Biochemist: The target is a translation elongation factor-like protein from Candidatus Berkelbacteria, possibly just one domain of it: MLDFMVYNNIEEIIKKGDKMVEGKNEGVFIGEITHFFPHVSAAVVKVESPIKIGDQIKIVAANGDQFEQEISSIQIDKKEIEEASVGDEIGLKVDQKVHQGMKVYKI

The starting binder is a nanobody: EVQLVESGGGLVQPGGSLRLSCAASGRTSSIDEMAWFRQAPGQEREFVAGIALSIGFILYADSVRGRFTNSRDNSKNTLYLQMNSLRAEDTAVYYCAAIRLRRSGGGTSDYGYIYWGQGTLVTVSS

Predicted structure:
Amino acid sequence: MLDFMVYNNIEEIIKKGDKMVEGKNEGVFIGEITHFFPHVSAAVVKVESPIKIGDQIKIVAANGDQFEQEISSIQIDKKEIEEASVGDEIGLKVDQKVHQGMKVYKI
Amino acid sequence: EVQLVESGGGLVQPGGSLRLSCAASGRTSSIDEMAWFRQAPGQEREFVAGIALSIGFILYADSVRGRFTNSRDNSKNTLYLQMNSLRAEDTAVYYCAAIRLRRSGGGTSDYGYIYWGQGTLVTVSS
Repeated sequence: MLDFMVYNNIEEIIKKGDKMVEGKNEGVFIGEITHFFPHVSAAVVKVESPIKIGDQIKIVAANGDQFEQEISSIQIDKKEIEEASVGDEIGLKVDQKVHQGMKVYKI
Repeated sequence: EVQLVESGGGLVQPGGSLRLSCAASGRTSSIDEMAWFRQAPGQEREFVAGIALSIGFILYADSVRGRFTNSRDNSKNTLYLQMNSLRAEDTAVYYCAAIRLRRSGGGTSDYGYIYWGQGTLVTVSS
């Protein structure tokens, strides 16, 4: 009975979740937010995949809350930059309040 | 504690320029953001420009973008606001603020404490 239940449940979950299980396709992982500065609306991210101004991103909290935005500003040391490379620690303008631990994906 | 002293306000004609300074002293190493706010008579205090000190991220309010430049001299612990193309609606008392954010592992980078300067008056009038 256990094998029968697991088999049926797995197959049903897979079929029901064809669109919803697409969620593991969040896009390319950019990095995790390590800090947020609320008055300048900037998140600190150490970049693990390249990004540039105009890219579409999704920011996802552990509790499932998420939002999408276009990248409008990336700064390092008071200077606006057009693109960030792997290993850069950047300030990223965010459209909504964020917190440490949220994950950023390029979509 | 942190003390902030603004200077550079005054009377200027429309289209003119002023440079505000905010000298910070005291326990400044604990400050996470510095910003300029302004308050016109009968209005609420509004954000003008700010900087996140550790990463050097600068933000401007839409109403001043392109006309005002925020900068910092690390060696002097001084925040500057260069104000160009001034308009009558820029008339206000300008306040420097230094913000210490709360250190929280729960992702709460909300208010810890805000230190305010005394303000400096900017009047834009013909």

How does it sit?

Structural biologist: The structures and outcomes here are all computed, not measured. Numbering runs sequentially along each chain, with no antibody scheme. The binder's CDR2 lies against the target's strands and adjoining loops, making backbone hydrogen bonds to target Q75, D77 and K78. CDR1 and CDR3 meet the target's stretch from F37 to V40.

Biochemist: What do the substitutions I58L and R103Y do?

Structural biologist: Binder I58 packs against target K78 and hydrogen-bonds through its backbone to Q75, while R103 grazes target H35. The variant scores above the start and becomes the incumbent. L58 keeps the same contacts and Y103 has no steady partner. Elsewhere, binder D110 gains target K97 and D32 loses target F37. The contacts don't reveal which substitution helps.

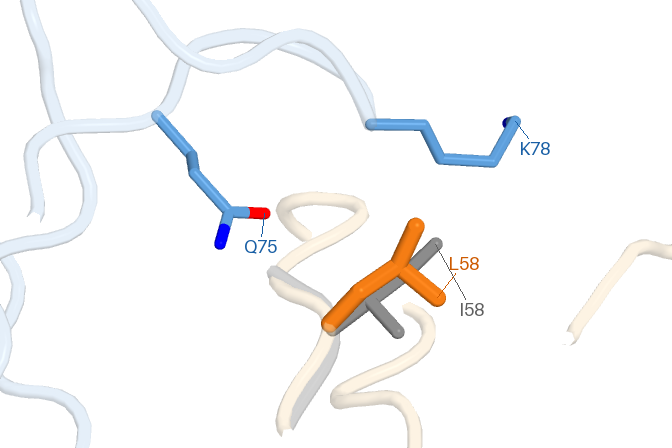
I58L beside target Q75 and K78, with the old side chain gray, the new one orange and target residues blue. The close-ups each come from a single predicted structure, whose polar contacts are dashed; the text counts only contacts that most of the models share.

Biochemist: And L58T, replacing that leucine against target K78?

Structural biologist: It scores below the incumbent. Threonine adds a hydrogen bond to target Q75 but loses K78, and binder D110 leaves target K97. Nonpolar packing along the lysine's carbon chain may be worth more than the extra bond.

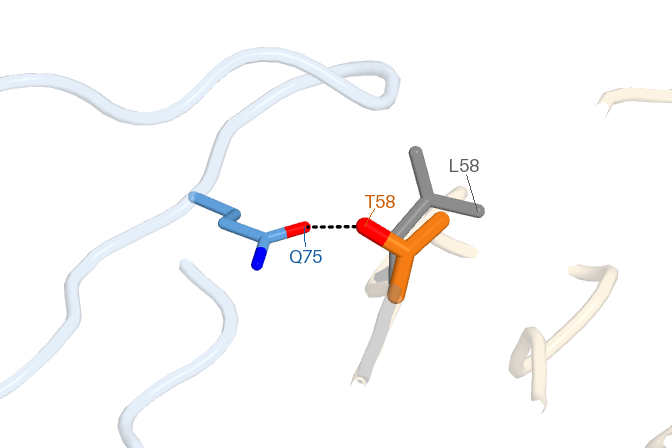
L58T with target Q75.

Biochemist: What about F57L with T108V?

Structural biologist: Binder F57 nestles among target V40, A42, Q75, G91, L92 and K93; T108 has no steady contact. This pair falls far below the incumbent, with no reliable binding pose. Leucine may fill the ring's site poorly, though T108V could contribute.

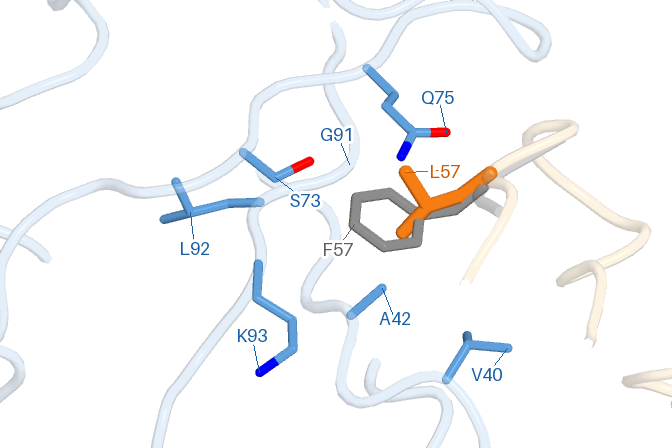
F57L amid target V40, A42, Q75, G91, L92 and K93.

Biochemist: How do E33T, L101V, G105L and G107E fare together?

Structural biologist: Binder E33 rests against target F37 and H39, hydrogen-bonding to H39 and to the backbone of H39 and V40. L101 covers target F37 and P38, G107 brushes Q100, and G105 is free. The variant scores below the incumbent. T33 loses the hydrogen bonds, V101 retains only P38, L105 finds no partner and E107 skims target H99. Binder D32 regains F37, but the shorter side chains at 33 and 101 probably give up more.

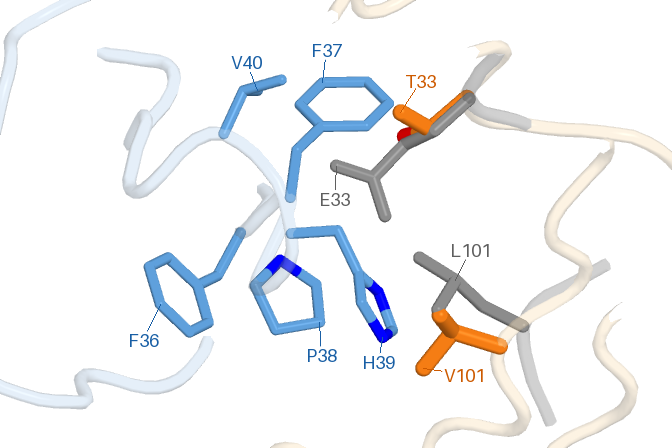
E33T and L101V near target F37, P38, H39 and V40.

Biochemist: Take I55F, I99V, G105T and D110N.

Structural biologist: Binder I55 touches target F37 and V44 and pairs backbones with D77. I99 leans on target H39, D110 forms a salt bridge with target K97, and G105 is free. The combination scores far below the incumbent. F55 additionally reaches target E89, I90 and G91, but the D77 bond disappears. V99 keeps H39, T105 stays free, and neutral N110 loses the salt bridge. Either lost polar interaction could matter.

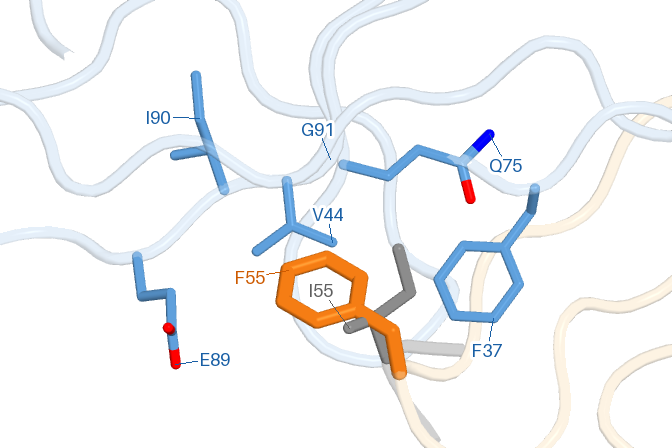
I55F with target F37, V44, E89, I90 and G91.

Biochemist: Binder L101 covers target F37 and P38, and I114 just reaches H39. What of L101Y with I114S?

Structural biologist: That scores below the incumbent. The pose shifts, Y101 lies against target H35 instead, and S114 has no steady contact. Binder D32 and E33 gain contacts, but E33 loses a hydrogen bond to target H39, F57 loses L92, and D110 loses K97. Tyrosine may be too bulky for leucine's place, though it isn't changed alone.

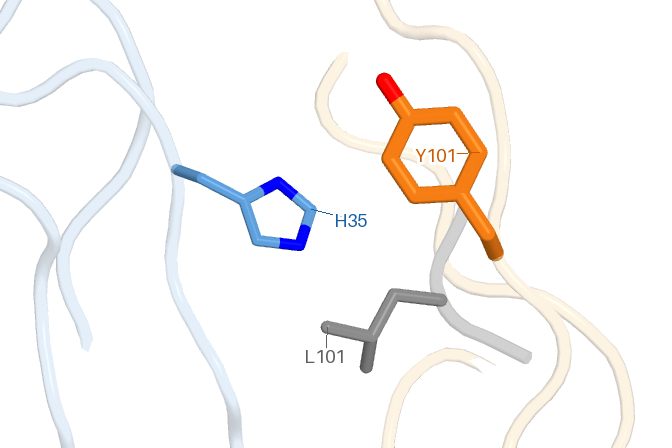
L101Y with target H35.

Biochemist: And E33K with F57Y, changing the glutamate bonded to target H39 and V40 and the ring beside G91?

Structural biologist: The score lands far below the incumbent's, and no pose is dependable. Lysine cannot accept hydrogen bonds as glutamate does, and tyrosine's hydroxyl may crowd the ring's site. Either could be responsible.

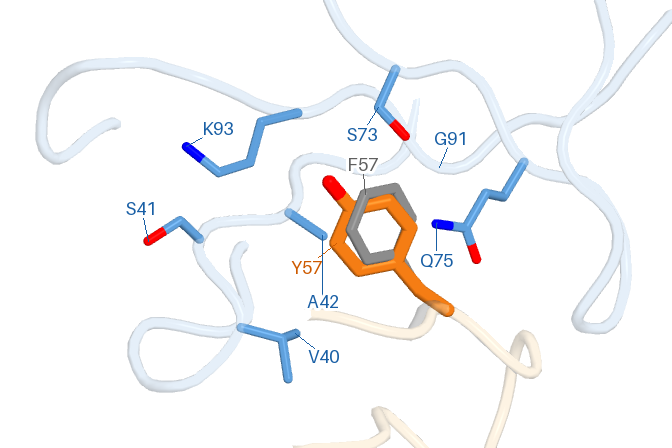
F57Y amid target V40, A42, Q75, G91 and K93.

Biochemist: What happens with A52V, I55Y, G56S and T108W?

Structural biologist: Binder A52 and I55 both touch target F37, with I55 also on V44. The backbones of I55 and G56 bond to target D77 and K78, and T108 is free. The variant scores far below the incumbent, without a trustworthy pose. Enlarging several close-fitting CDR2 residues might disrupt that backbone pairing, but no single culprit emerges.

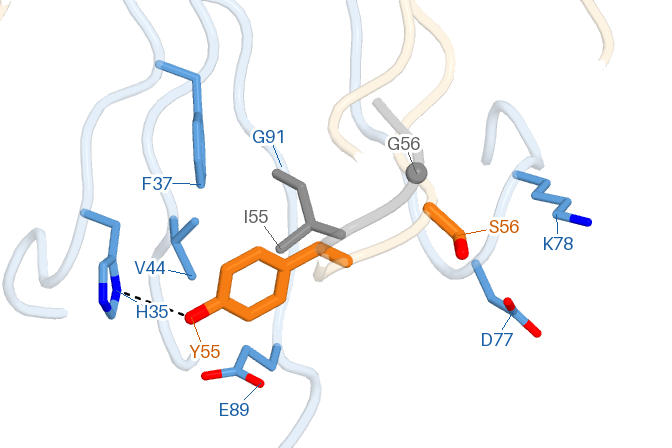
I55Y and G56S near target F37, V44, D77 and K78.

Biochemist: Binder G50 only grazes target V40. How does G50L do?

Structural biologist: Far below the incumbent, with no convincing pose. A faint contact need not mean spare room: a side chain here may collide with the target or disturb the binder's own packing.

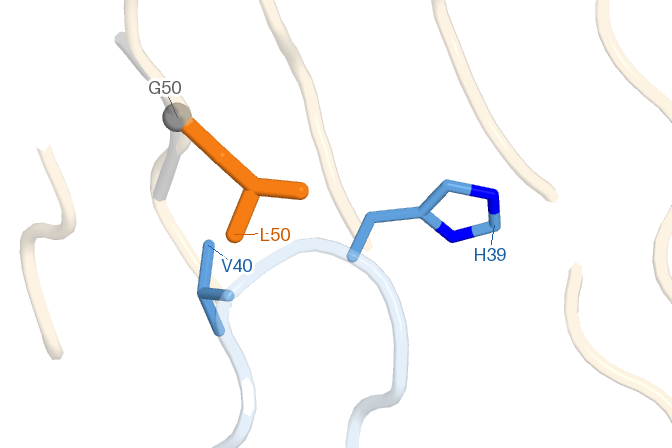
G50L near target H39 and V40.

Biochemist: And G50Y, an aromatic ring at that same spot?

Structural biologist: It too scores far below, and the pose is again uncertain. Aliphatic and aromatic bulk fare alike, which suggests a shortage of space.

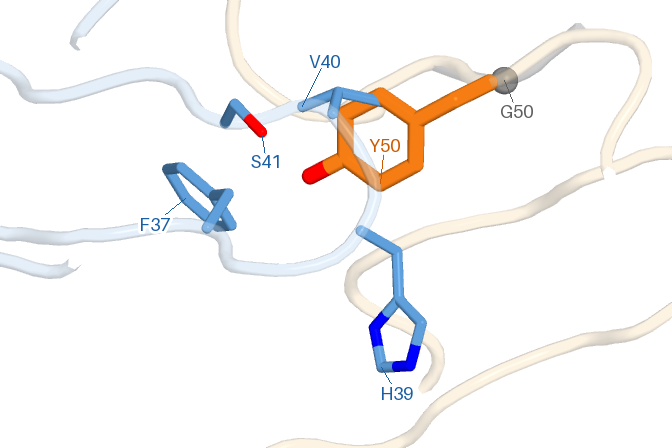
G50Y near target F37, H39, V40 and S41.

Biochemist: What about F57V alone, in the site between target V40 and G91?

Structural biologist: The variant drops far below the incumbent and has no reliable pose. This time the loss belongs to position 57. Valine is nonpolar too, but probably too short to replace the ring's broad surface.

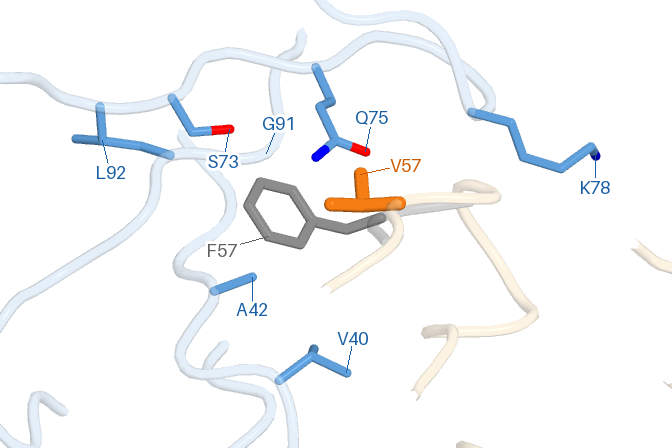
F57V amid target V40, A42, Q75, G91 and L92.

Biochemist: Binder Y113 has no steady target contact. What does Y113D do?

Structural biologist: It scores above the incumbent and takes its place. D113 has no steady partner either, so contacts don't explain the gain. An effect on CDR3's shape or charge is conceivable.

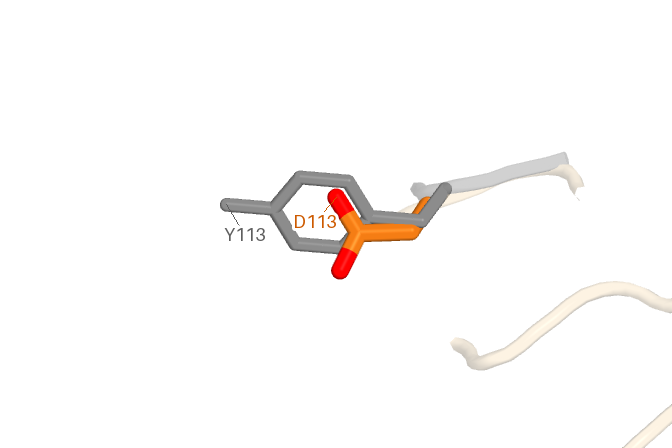
Y113D, with no target residue close enough to draw.

Biochemist: Consider I51L, where the binder leans on target K78, together with F57L in the ring's site.

Structural biologist: They score far below the new incumbent, with no credible pose. Losing the ring is the likelier cause, given F57V, so this says little about I51L.

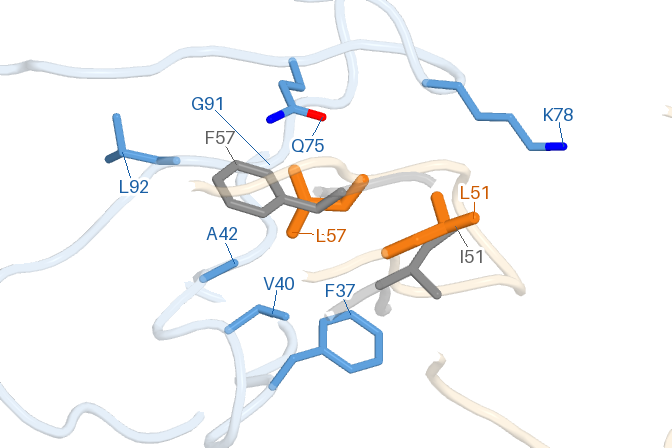
I51L and F57L near target V40, A42, Q75, K78 and G91.

Biochemist: And E33D with G50P, both next to target V40?

Structural biologist: Again the score is far below the incumbent's and the pose unresolved. Aspartate keeps the charge but may not reach the backbone of target H39 and V40, while proline could distort the binder's strand. Their effects can't be separated.

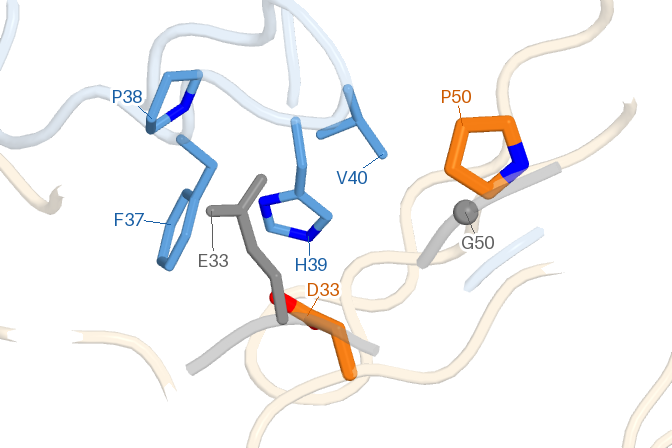
E33D and G50P near target F37, P38, H39 and V40.

Biochemist: Binder G106 makes no steady contact. How is G106S?

Structural biologist: It scores about level with the incumbent, which stays. Serine also finds no partner, and the loop apparently tolerates it.

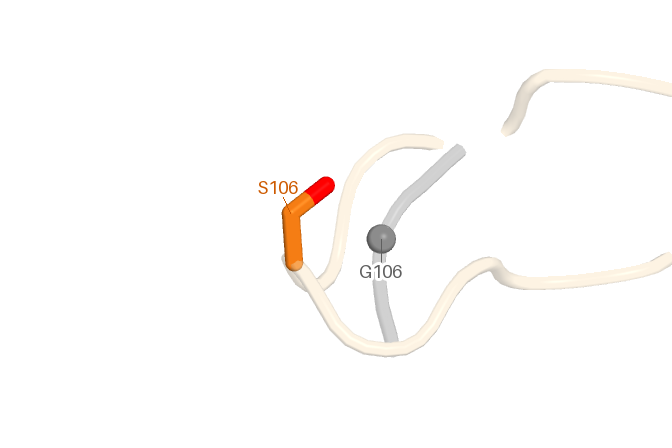
G106S, with no target residue close enough to draw.

Biochemist: What of S104T, S109V, Y111L and G112K, all at CDR3 positions without steady target contacts?

Structural biologist: This variant scores above the incumbent and replaces it. V109 now packs against target F36 and P38, L111 brushes H39, and T104 and K112 remain free. Valine covering that nonpolar patch is a plausible reason, though nothing isolates it.

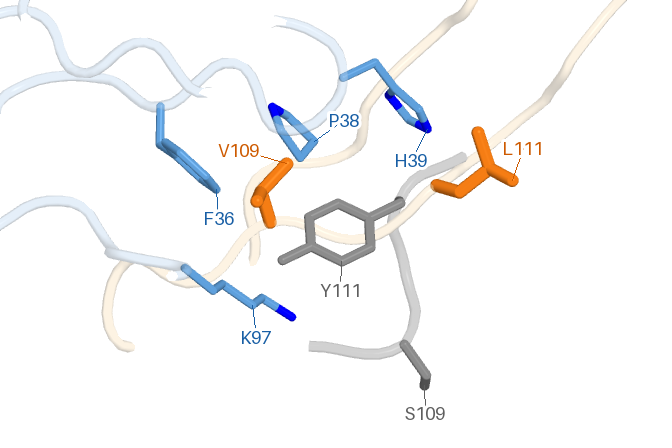
S109V and Y111L near target F36, P38, H39 and K97.

Biochemist: Binder L59 lies against target V40 and K93. And L59F?

Structural biologist: That comes in below the incumbent. F59 keeps both partners, but binder I55 trades target F37 for E89 and I90. The larger ring seems to nudge CDR2 out of its preferred seat.

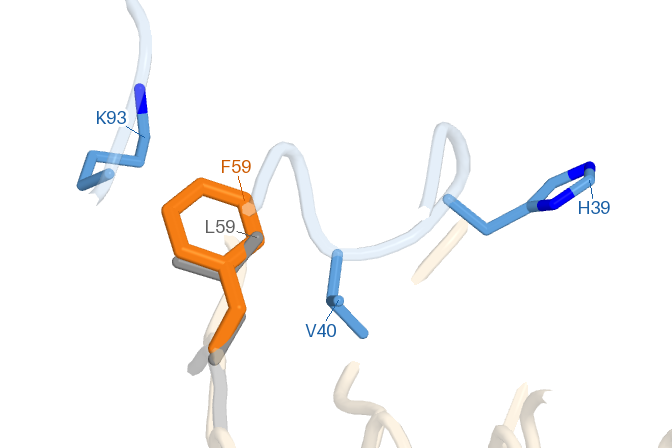
L59F with target H39, V40 and K93.

Biochemist: How about L101F and V109L? Both old residues touch target P38, with L101 also on F37 and V109 on F36.

Structural biologist: The pair scores far below the incumbent. L109 keeps the same partners, while F101 exchanges target F37 for H39. Every replacement at 101 with a modelled contact loses F37, so leucine may fit best, but each comes with other substitutions.

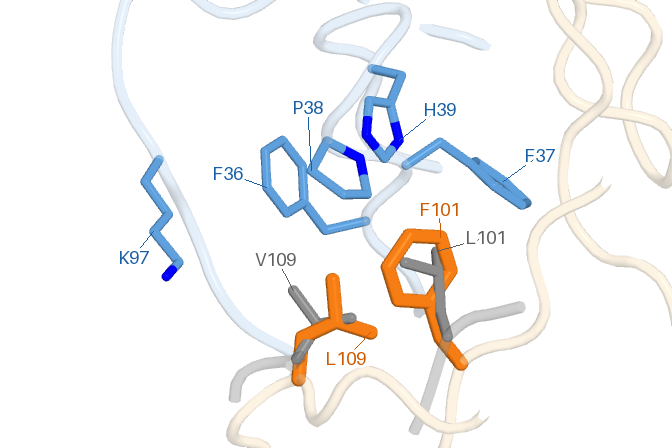
L101F and V109L near target F36, F37, P38 and H39.

Biochemist: Which design is best overall?

Structural biologist: The one carrying I58L, R103Y, S104T, S109V, Y111L, G112K and Y113D. It scores far above the start, with a confidently predicted interface: EVQLVESGGGLVQPGGSLRLSCAASGRTSSIDEMAWFRQAPGQEREFVAGIALSIGFLLYADSVRGRFTNSRDNSKNTLYLQMNSLRAEDTAVYYCAAIRLRYTGGGTVDLKDIYWGQGTLVTVSS

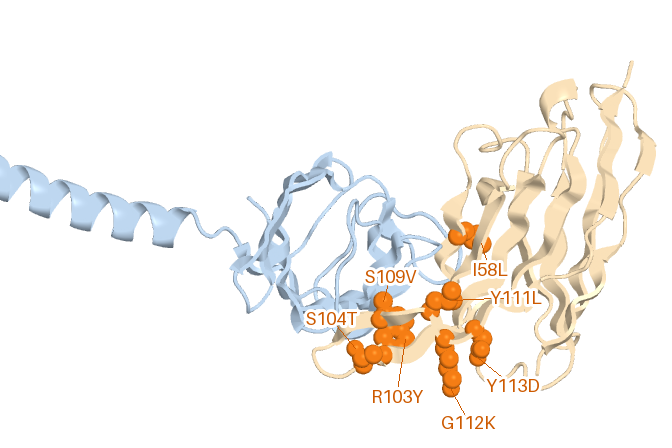
The final complex, with the target pale blue, the binder pale orange and side chains that differ from the start as orange spheres.

Biochemist: So what does this target want from a binder?

Structural biologist: The predictions favor phenylalanine at binder 57, between target V40, A42 and the G91 to K93 strand, and glycine at 50. They favor a CDR2 whose backbone bonds to target Q75, D77 and K78, with aliphatic side chains at 51, 55, 58 and 59 and a small one at 52. Glutamate at binder 33 appears suited to the backbone of target H39 and V40, while I99, L101 and V109 cover the target from F36 to H39. In the final model, binder Y103 also hydrogen-bonds to target H35 and the F36 backbone, G107 pairs backbones with target Q100, and T108 rests on H99.

The predictions disfavor bulk at binder 50, a small side chain at 57, threonine at 58 and phenylalanine at 59. Less certainly, they argue against replacing E33 or putting rings at 55 and 101. The CDR3 positions without steady contacts look the most open to change.